# Mutations in a minibinder against a bacterial cupin domain

The target was a bacterial cupin type-2 domain-containing protein.

Target sequence: MDVETALNMISVVDLSEGKRTDLPDGSWVCELVSGPLNGAECTTMGFSTWRPGASTRQMVHETEEMAFIVSGEGKLSVGDKFVSYKAGQGVLIPAGVPHGVVNDSDQDMTMVYIFSHPEYPPTKAAGES

Starting binder sequence: NEEEEAEEKEAKLLKKMDPKQIKIYFLHTGSWPKSAEELARKAGISEEQAAVLLKELRQMQQQ

Predicted starting complex, target first:
Amino acid sequence: MDVETALNMISVVDLSEGKRTDLPDGSWVCELVSGPLNGAECTTMGFSTWRPGASTRQMVHETEEMAFIVSGEGKLSVGDKFVSYKAGQGVLIPAGVPHGVVNDSDQDMTMVYIFSHPEYPPTKAAGES
Amino acid sequence: NEEEEAEEKEAKLLKKMDPKQIKIYFLHTGSWPKSAEELARKAGISEEQAAVLLKELRQMQQQ
């Protein structure tokens, strides 16, 4: 691959240019790198903000999820248990592990999230409601 | 009332989304549309498009 071709394949995406999905509580997720957006072959990366009081449904991904907590603190909900995390920490959520996002603090929690999949991975809701 | 306000807020959010974003939204909220007609009305898409999307969402929900 020549250099000119390689340069045309590199993507630099500002957060304001990402594909943002707003949730009803004011939380949001923003895809920045993926197959559909910029031709990533293996990985999705995005940024998310979780408002005070956020609590999502638990989900199960077929692939690994990783995160780096950029600011604030919060928890993963895993069944009826919780795993706390805070700014400066890396998080591994293995494939098949049910998890949701909880922010029971009084500030926003923000993170970079990563899927080992070139788009939102095959995902199922945890639980039978 | 609060229920009516919540539905209007949800519709405003959904009408800005493409099908992938709508799936992500409902995976996170867990507030699943009951029918293709309801989804079409809230998201401002055709009933045909909503039926396809609802089938995909059901497969993701295992229900």

All structures and binding changes described here are computational predictions, not experimental observations.

## Helix 2 and the C-terminal region

Trial 1 changed the binder's Tyr25 to Arg, Met60 to Trp and Gln61 to Phe. Tyr25, in helix 2, lay against the target's Leu23 and Pro24. In helix 4, Met60 shared a backbone hydrogen bond with the target's Ala125, and Gln61 grazed its Arg57 and Ala125. The set was predicted to diminish binding greatly relative to the starting design, which remained the baseline. No reliable complex emerged, and no single mutation could be blamed.

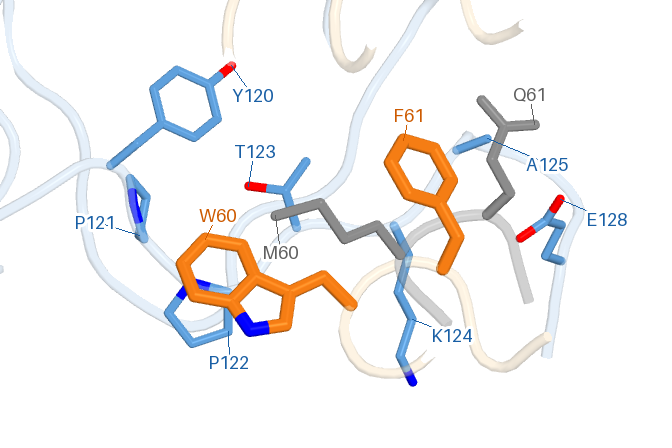
Met60 to Trp and Gln61 to Phe near the target's Thr123, Lys124 and Ala125, with old side chains gray, new ones orange and target residues blue. Throughout, dashed lines are the polar contacts of just the one model drawn; the description keeps to bonds found in a majority of the models.

Trial 2 mutated Ile24 to Ala in helix 2, where isoleucine rested on the target's Tyr120. Predicted binding diminished sharply, and the binder's placement became uncertain. A methyl group was probably too small to replace the hydrophobic contact with the aromatic ring.

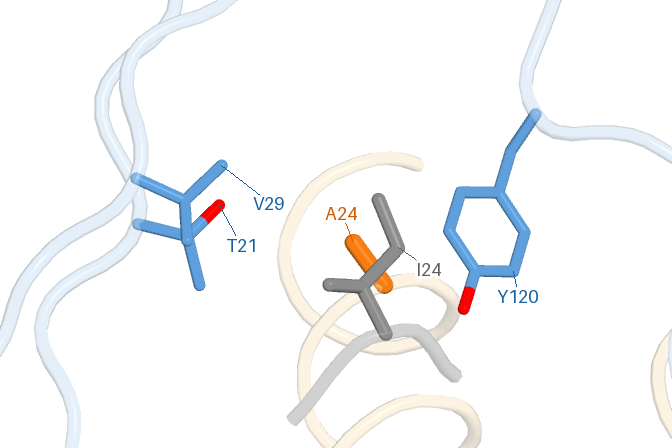
Ile24 to Ala beside the target's Thr21, Val29 and Tyr120.

Trial 3 combined Gln21 to Glu, Met60 to Val and Gln63 to Tyr. Gln21, in helix 2, lay along the target's Lys19 and hydrogen-bonded to its Thr21 and the backbone of its Arg20. Met60 made the backbone bond described above, and the terminal Gln63 had no lasting contact. The combination was predicted to diminish binding severely and gave no dependable pose. Glutamate lacks the hydrogen-bond donor of glutamine's amide, one possible cause.

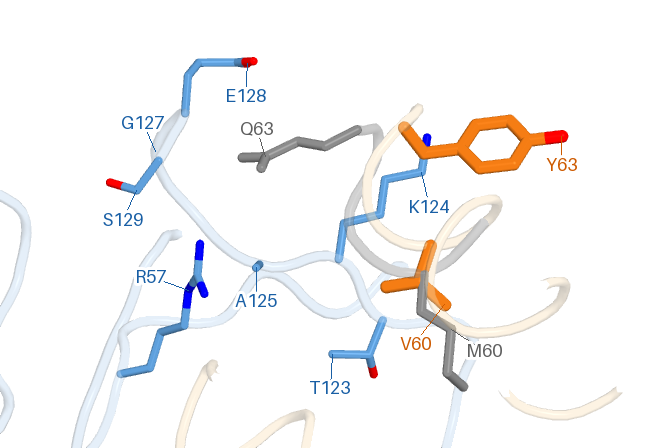
Gln63 to Tyr and Met60 to Val, overlaid on the earlier pose, near the target's Arg57, Lys124 and Ala125.

In trial 4, the mutations were Met17 to Arg, Tyr25 to His and Gln61 to Ser. Met17, in the loop before helix 2, touched the target's Thr21, while Tyr25 covered its Leu23 and Pro24 and Gln61 was peripheral. Together they were predicted to diminish binding greatly. The binder could not be placed reliably, perhaps because two nonpolar contacts had been handed to more polar residues.

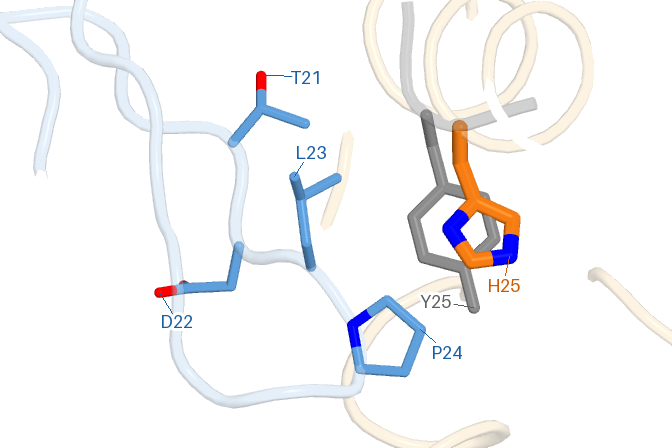
Tyr25 to His, overlaid on the earlier pose, beside the target's Leu23 and Pro24.

Trial 5 changed Lys20 to Arg in helix 2, where lysine only brushed the target's Pro36 and Glu119. Predicted binding was essentially unchanged, and the baseline was kept. Arginine formed a salt bridge with the target's Glu31 and leaned on its Pro36. Water competes for surface charges, which may explain why the new pair brought no clear gain.

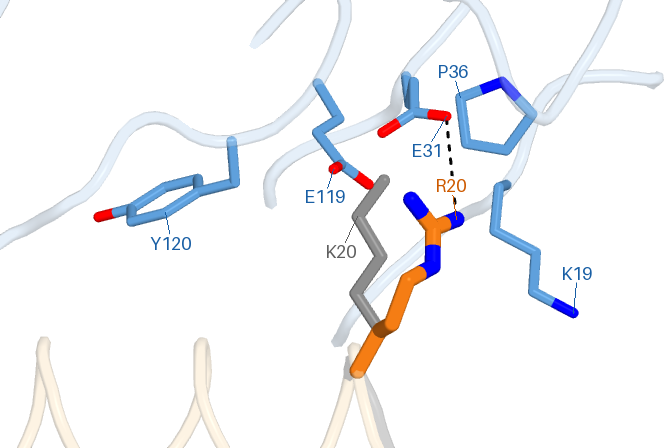
Lys20 to Arg near the target's Glu31, Pro36 and Glu119.

Trial 6 made three mutations in helix 2: Gln21 to Leu, Tyr25 to Asn and Leu27 to Ile. The original residues met the target at Lys19 through Thr21, at Leu23 and Pro24, and at Tyr120 and Thr123, respectively. Binding was predicted to diminish steeply, with no trustworthy pose. Leucine cannot make side-chain hydrogen bonds and asparagine offers little nonpolar surface, but their effects were not separated.

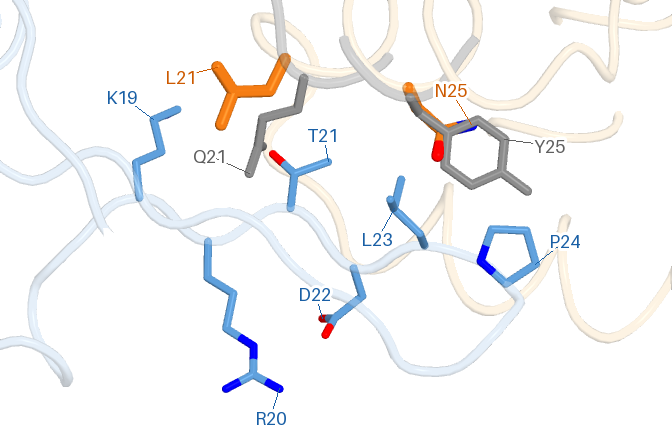
Gln21 to Leu and Tyr25 to Asn, overlaid on the earlier pose, along the target's Lys19 to Pro24.

## Helices 1 and 4

Trial 7 mutated Lys9 to Ile in helix 1. The lysine lay against the target's Pro24 and hydrogen-bonded to its backbone. This mutation was predicted to boost binding and became the baseline. Isoleucine made no consistent target contact in this model, although the binder's Leu27 now reached the target's Ala125. The contacts did not readily explain the gain.

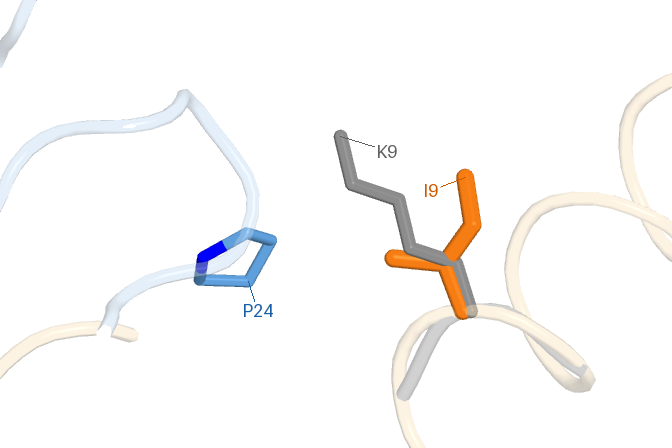
Lys9 to Ile near the target's Pro24.

Trial 8 changed Leu13 to Val, also in helix 1, where leucine sat against the target's Asp22 and Leu23. The model predicted greatly diminished binding and found no reliable pose. Valine is shorter and less favorable in a helix, so it may have lost reach or unsettled the local structure.

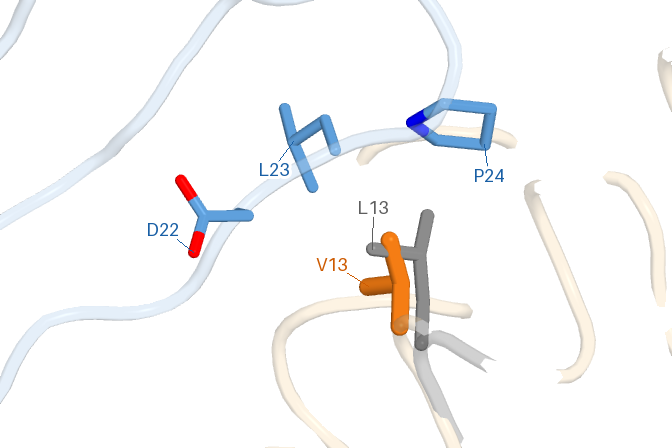
Leu13 to Val beside the target's Asp22, Leu23 and Pro24.

Trial 9 tested Met60 to Ser, at the helix 4 position whose backbone bonded to the target's Ala125. Serine was predicted to diminish binding. The backbone bond survived, but the binder's Leu27 lost contact with that alanine. The larger methionine may have helped hold this region in place.

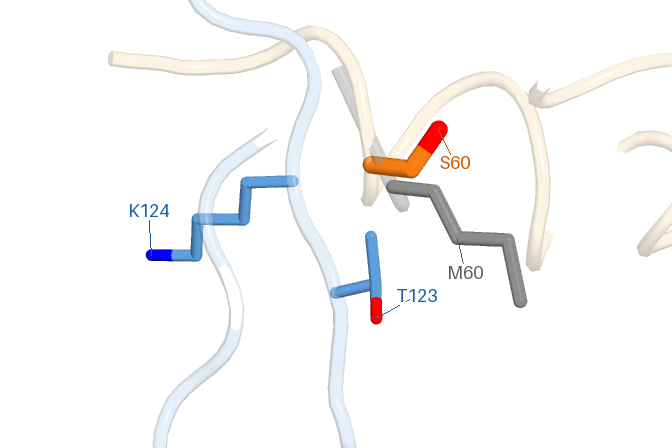
Met60 to Ser near the target's Thr123 and Lys124.

## The contact face of helix 2

Trial 10 combined Leu27 to Met, His28 to Leu and Gln62 to Arg. Leu27 touched the target's Tyr120, Thr123 and Ala125. His28 sat among the target's Leu23, Trp50, Thr56 and Met59, with a backbone bond to its Arg57, and Gln62 in the tail made a backbone bond to its Ala125. The trio was predicted to boost binding and was adopted as the baseline.

Met27 left the target's Tyr120 but added its Met59 and Lys124. Leu28 kept the histidine's contacts and also reached the target's Val29, while Arg62 lost the backbone bond and only skimmed the target's Lys124. Leucine plausibly suited the largely hydrophobic pocket better than histidine, though no mutation was tested alone.

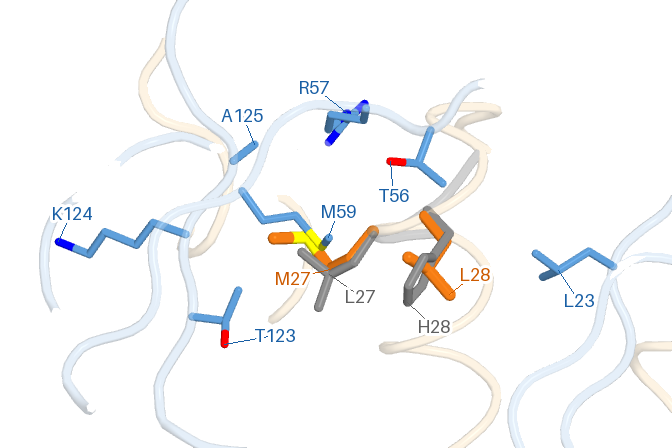
His28 to Leu and Leu27 to Met among the target's Leu23, Thr56, Met59 and Thr123 to Ala125.

Trial 11 changed Gln21 to Asn, at the position that hydrogen-bonded to the target's Arg20 backbone and Thr21. This was predicted to diminish binding drastically, and no convincing complex formed. Asparagine carries the same amide on a shorter chain, so the group probably could not reach its partners on the target strand.

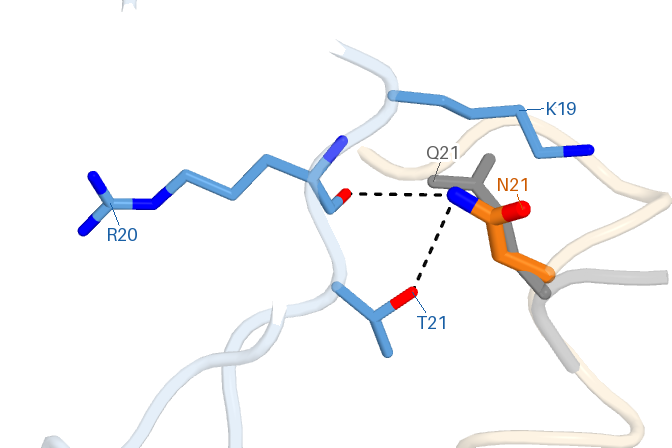
Gln21 to Asn beside the target's Lys19, Arg20 and Thr21.

Trial 12 mutated Tyr25 to Gln, replacing the ring that lay over the target's Leu23 and Pro24. Predicted binding was much diminished. Glutamine still touched both residues, and the target's Pro24 gained contact with the binder's Glu10 while losing it with Thr29. A broad aromatic face probably covered this nonpolar patch better, consistent with the earlier variants carrying Arg, His or Asn here.

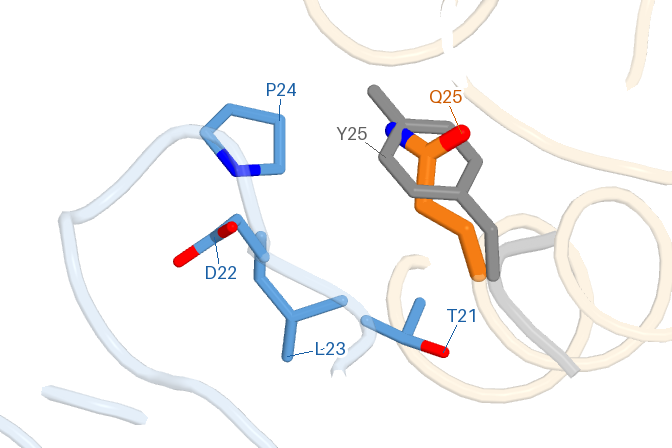
Tyr25 to Gln beside the target's Leu23 and Pro24.

Trial 13 joined Gln21 to Ala, Trp32 to Gln and Met60 to Asn. Gln21 bonded to the target strand, Trp32 in the loop after helix 2 leaned on the target's Arg57, and Met60 made its backbone bond to the target's Ala125. The variant was predicted to diminish binding greatly and had no reliable placement. Losing the Gln21 amide was a plausible cause, although the other mutations could have contributed.

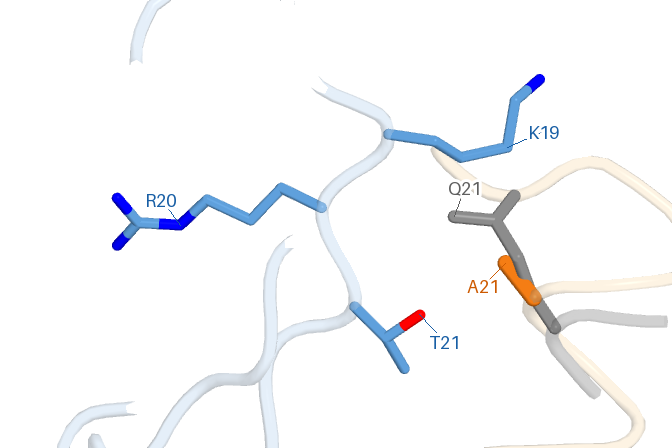
Gln21 to Ala beside the target's Lys19, Arg20 and Thr21.

Trial 14 comprised Phe26 to Tyr, Leu28 to Ile and Arg62 to Lys. Leu28 occupied the hydrophobic pocket, whereas Phe26 and Arg62 only grazed the target's Arg57 and Lys124, respectively. Binding was predicted to diminish. Ile28 lost the target's Val29 and Met59 and the backbone bond to its Arg57, which the binder's Trp32 also ceased to touch. Tyr26 had no stable contact, and Lys62 just brushed the target's Glu128. Isoleucine's branch close to the backbone may have fitted the pocket poorly, but this was not isolated.

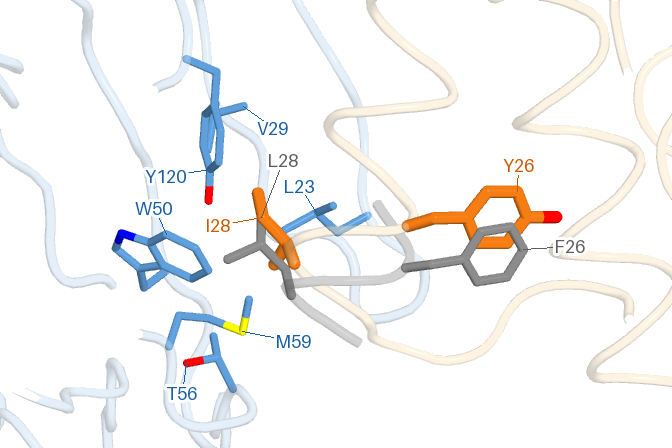
Leu28 to Ile and Phe26 to Tyr, shown with the target's Leu23, Val29, Trp50, Thr56 and Met59.

## The loops and adjoining helices

Trial 15 changed Gly30 to Glu in the loop after helix 2, where glycine made slight contact with the target's Arg57. The mutation was predicted to boost binding and was carried into the baseline. Glutamate itself only skimmed the target's Ser55 and Arg57. However, the backbones of the binder's Phe26, Met27 and Thr29 gained hydrogen bonds to that arginine, while Leu28 lost its own. The negative charge may have helped draw the arginine toward the end of the helix.

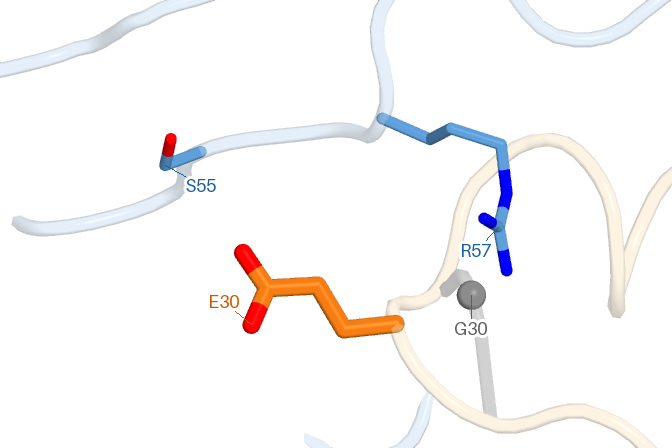
Gly30 to Glu near the target's Ser55 and Arg57.

Trial 16 combined Leu13 to Ile, Met17 to Ser and Asp18 to Gln. Leu13 lay along the target's Asp22 to Pro24, Met17 touched its Thr21, and the loop residue Asp18 formed a salt bridge with its Lys19. The prediction was for greatly diminished binding, without a dependable pose. Altered shape, reduced nonpolar surface and the missing charge could each have mattered.

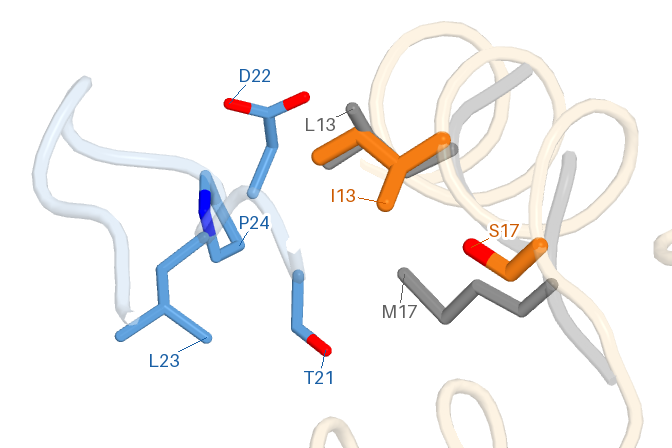
Leu13 to Ile and Met17 to Ser along the target's Thr21 to Pro24.

Trial 17 tested Phe26 to Tyr alone, at a helix 2 position that now bonded to the target's Arg57 through its backbone. Predicted binding stayed about level, and phenylalanine was retained. Tyrosine kept the bond, and its hydroxyl found no target partner. This suggested that the other mutations caused the loss in trial 14, although the baseline had since changed.

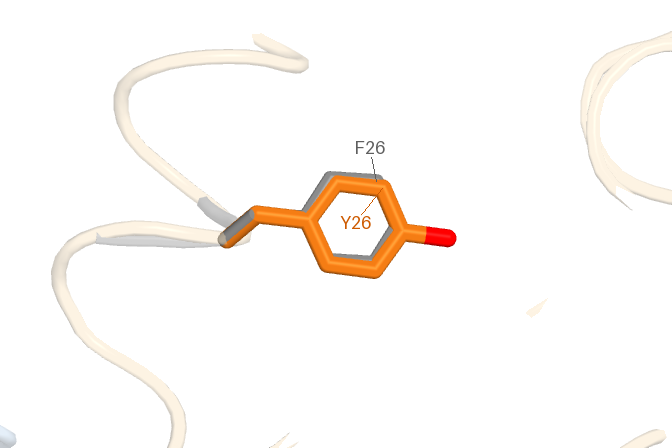
Phe26 to Tyr, with no target residue close enough to be drawn.

Trial 18 mutated Ser31 to Thr in the loop after helix 2, where serine lightly touched the target's Arg57. The mutation was predicted to leave binding much the same and was not adopted. Thr31 gained a backbone hydrogen bond to the arginine, which perhaps added little because that residue was already well engaged.

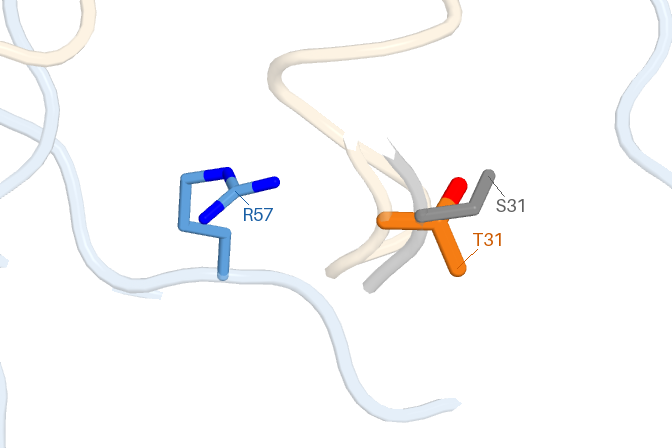
Ser31 to Thr beside the target's Arg57.

Trial 19 changed Gln63 to Ile at the C terminus, which had no persistent target contact. It was predicted to diminish binding, so the baseline stood. Isoleucine settled against the target's Lys124 and Ala125, and these added contacts did not account for the loss.

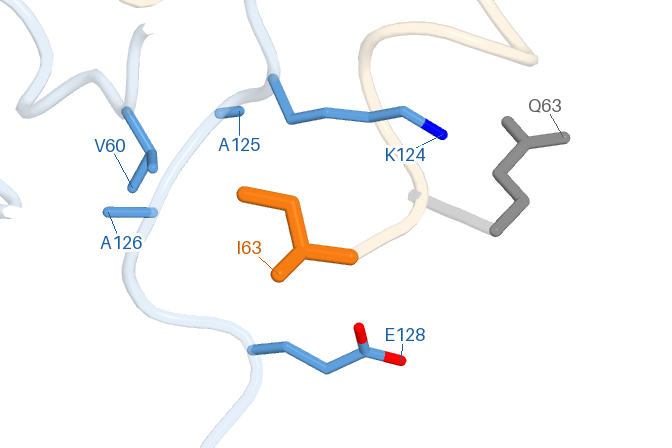
Gln63 to Ile, with the old binder overlaid on the new pose, near the target's Lys124 and Ala125.

## The interface as a whole

The best design came from trial 15 and carried Lys9 to Ile, Leu27 to Met, His28 to Leu, Gly30 to Glu and Gln62 to Arg. Together these were predicted to boost binding greatly over the start. In its confidently modelled interface, Ile9 did touch the target's Pro24, Arg62 rested on its Lys124, and Lys20 formed a salt bridge with its Glu119.

Final binder sequence: NEEEEAEEIEAKLLKKMDPKQIKIYFMLTESWPKSAEELARKAGISEEQAAVLLKELRQMQRQ

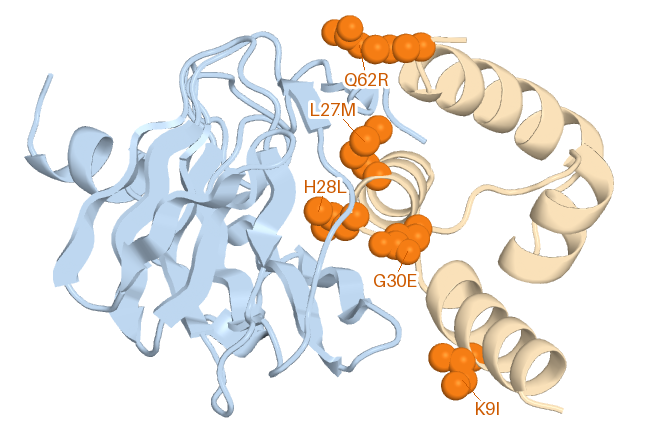
The whole final complex, with the target pale blue, the binder pale orange and side chains that differ from the start as orange spheres.

The predictions favored an interface built around the binder's helix 2. They called for a full-length glutamine at position 21 to hydrogen-bond to the target strand, a sizeable hydrophobic residue at 24 against the target's Tyr120, and tyrosine at 25 over its Leu23 and Pro24. Leucine at 13 and methionine at 60 supported the flanks, and isoleucine was preferred to lysine at 9. Glutamate at 30 was favored near the target's Arg57, which the binder engaged largely through its backbone. Leucine at 28, in the pocket by the target's Trp50 and Met59, and methionine at 27 were favored as part of a group.

The predictions argued against smaller side chains at binder positions 13, 21, 24, 25 and 60, and against isoleucine at the terminus. Conservative mutations at 20, 26 and 31 made little difference, and an added contact alone did not guarantee stronger predicted binding.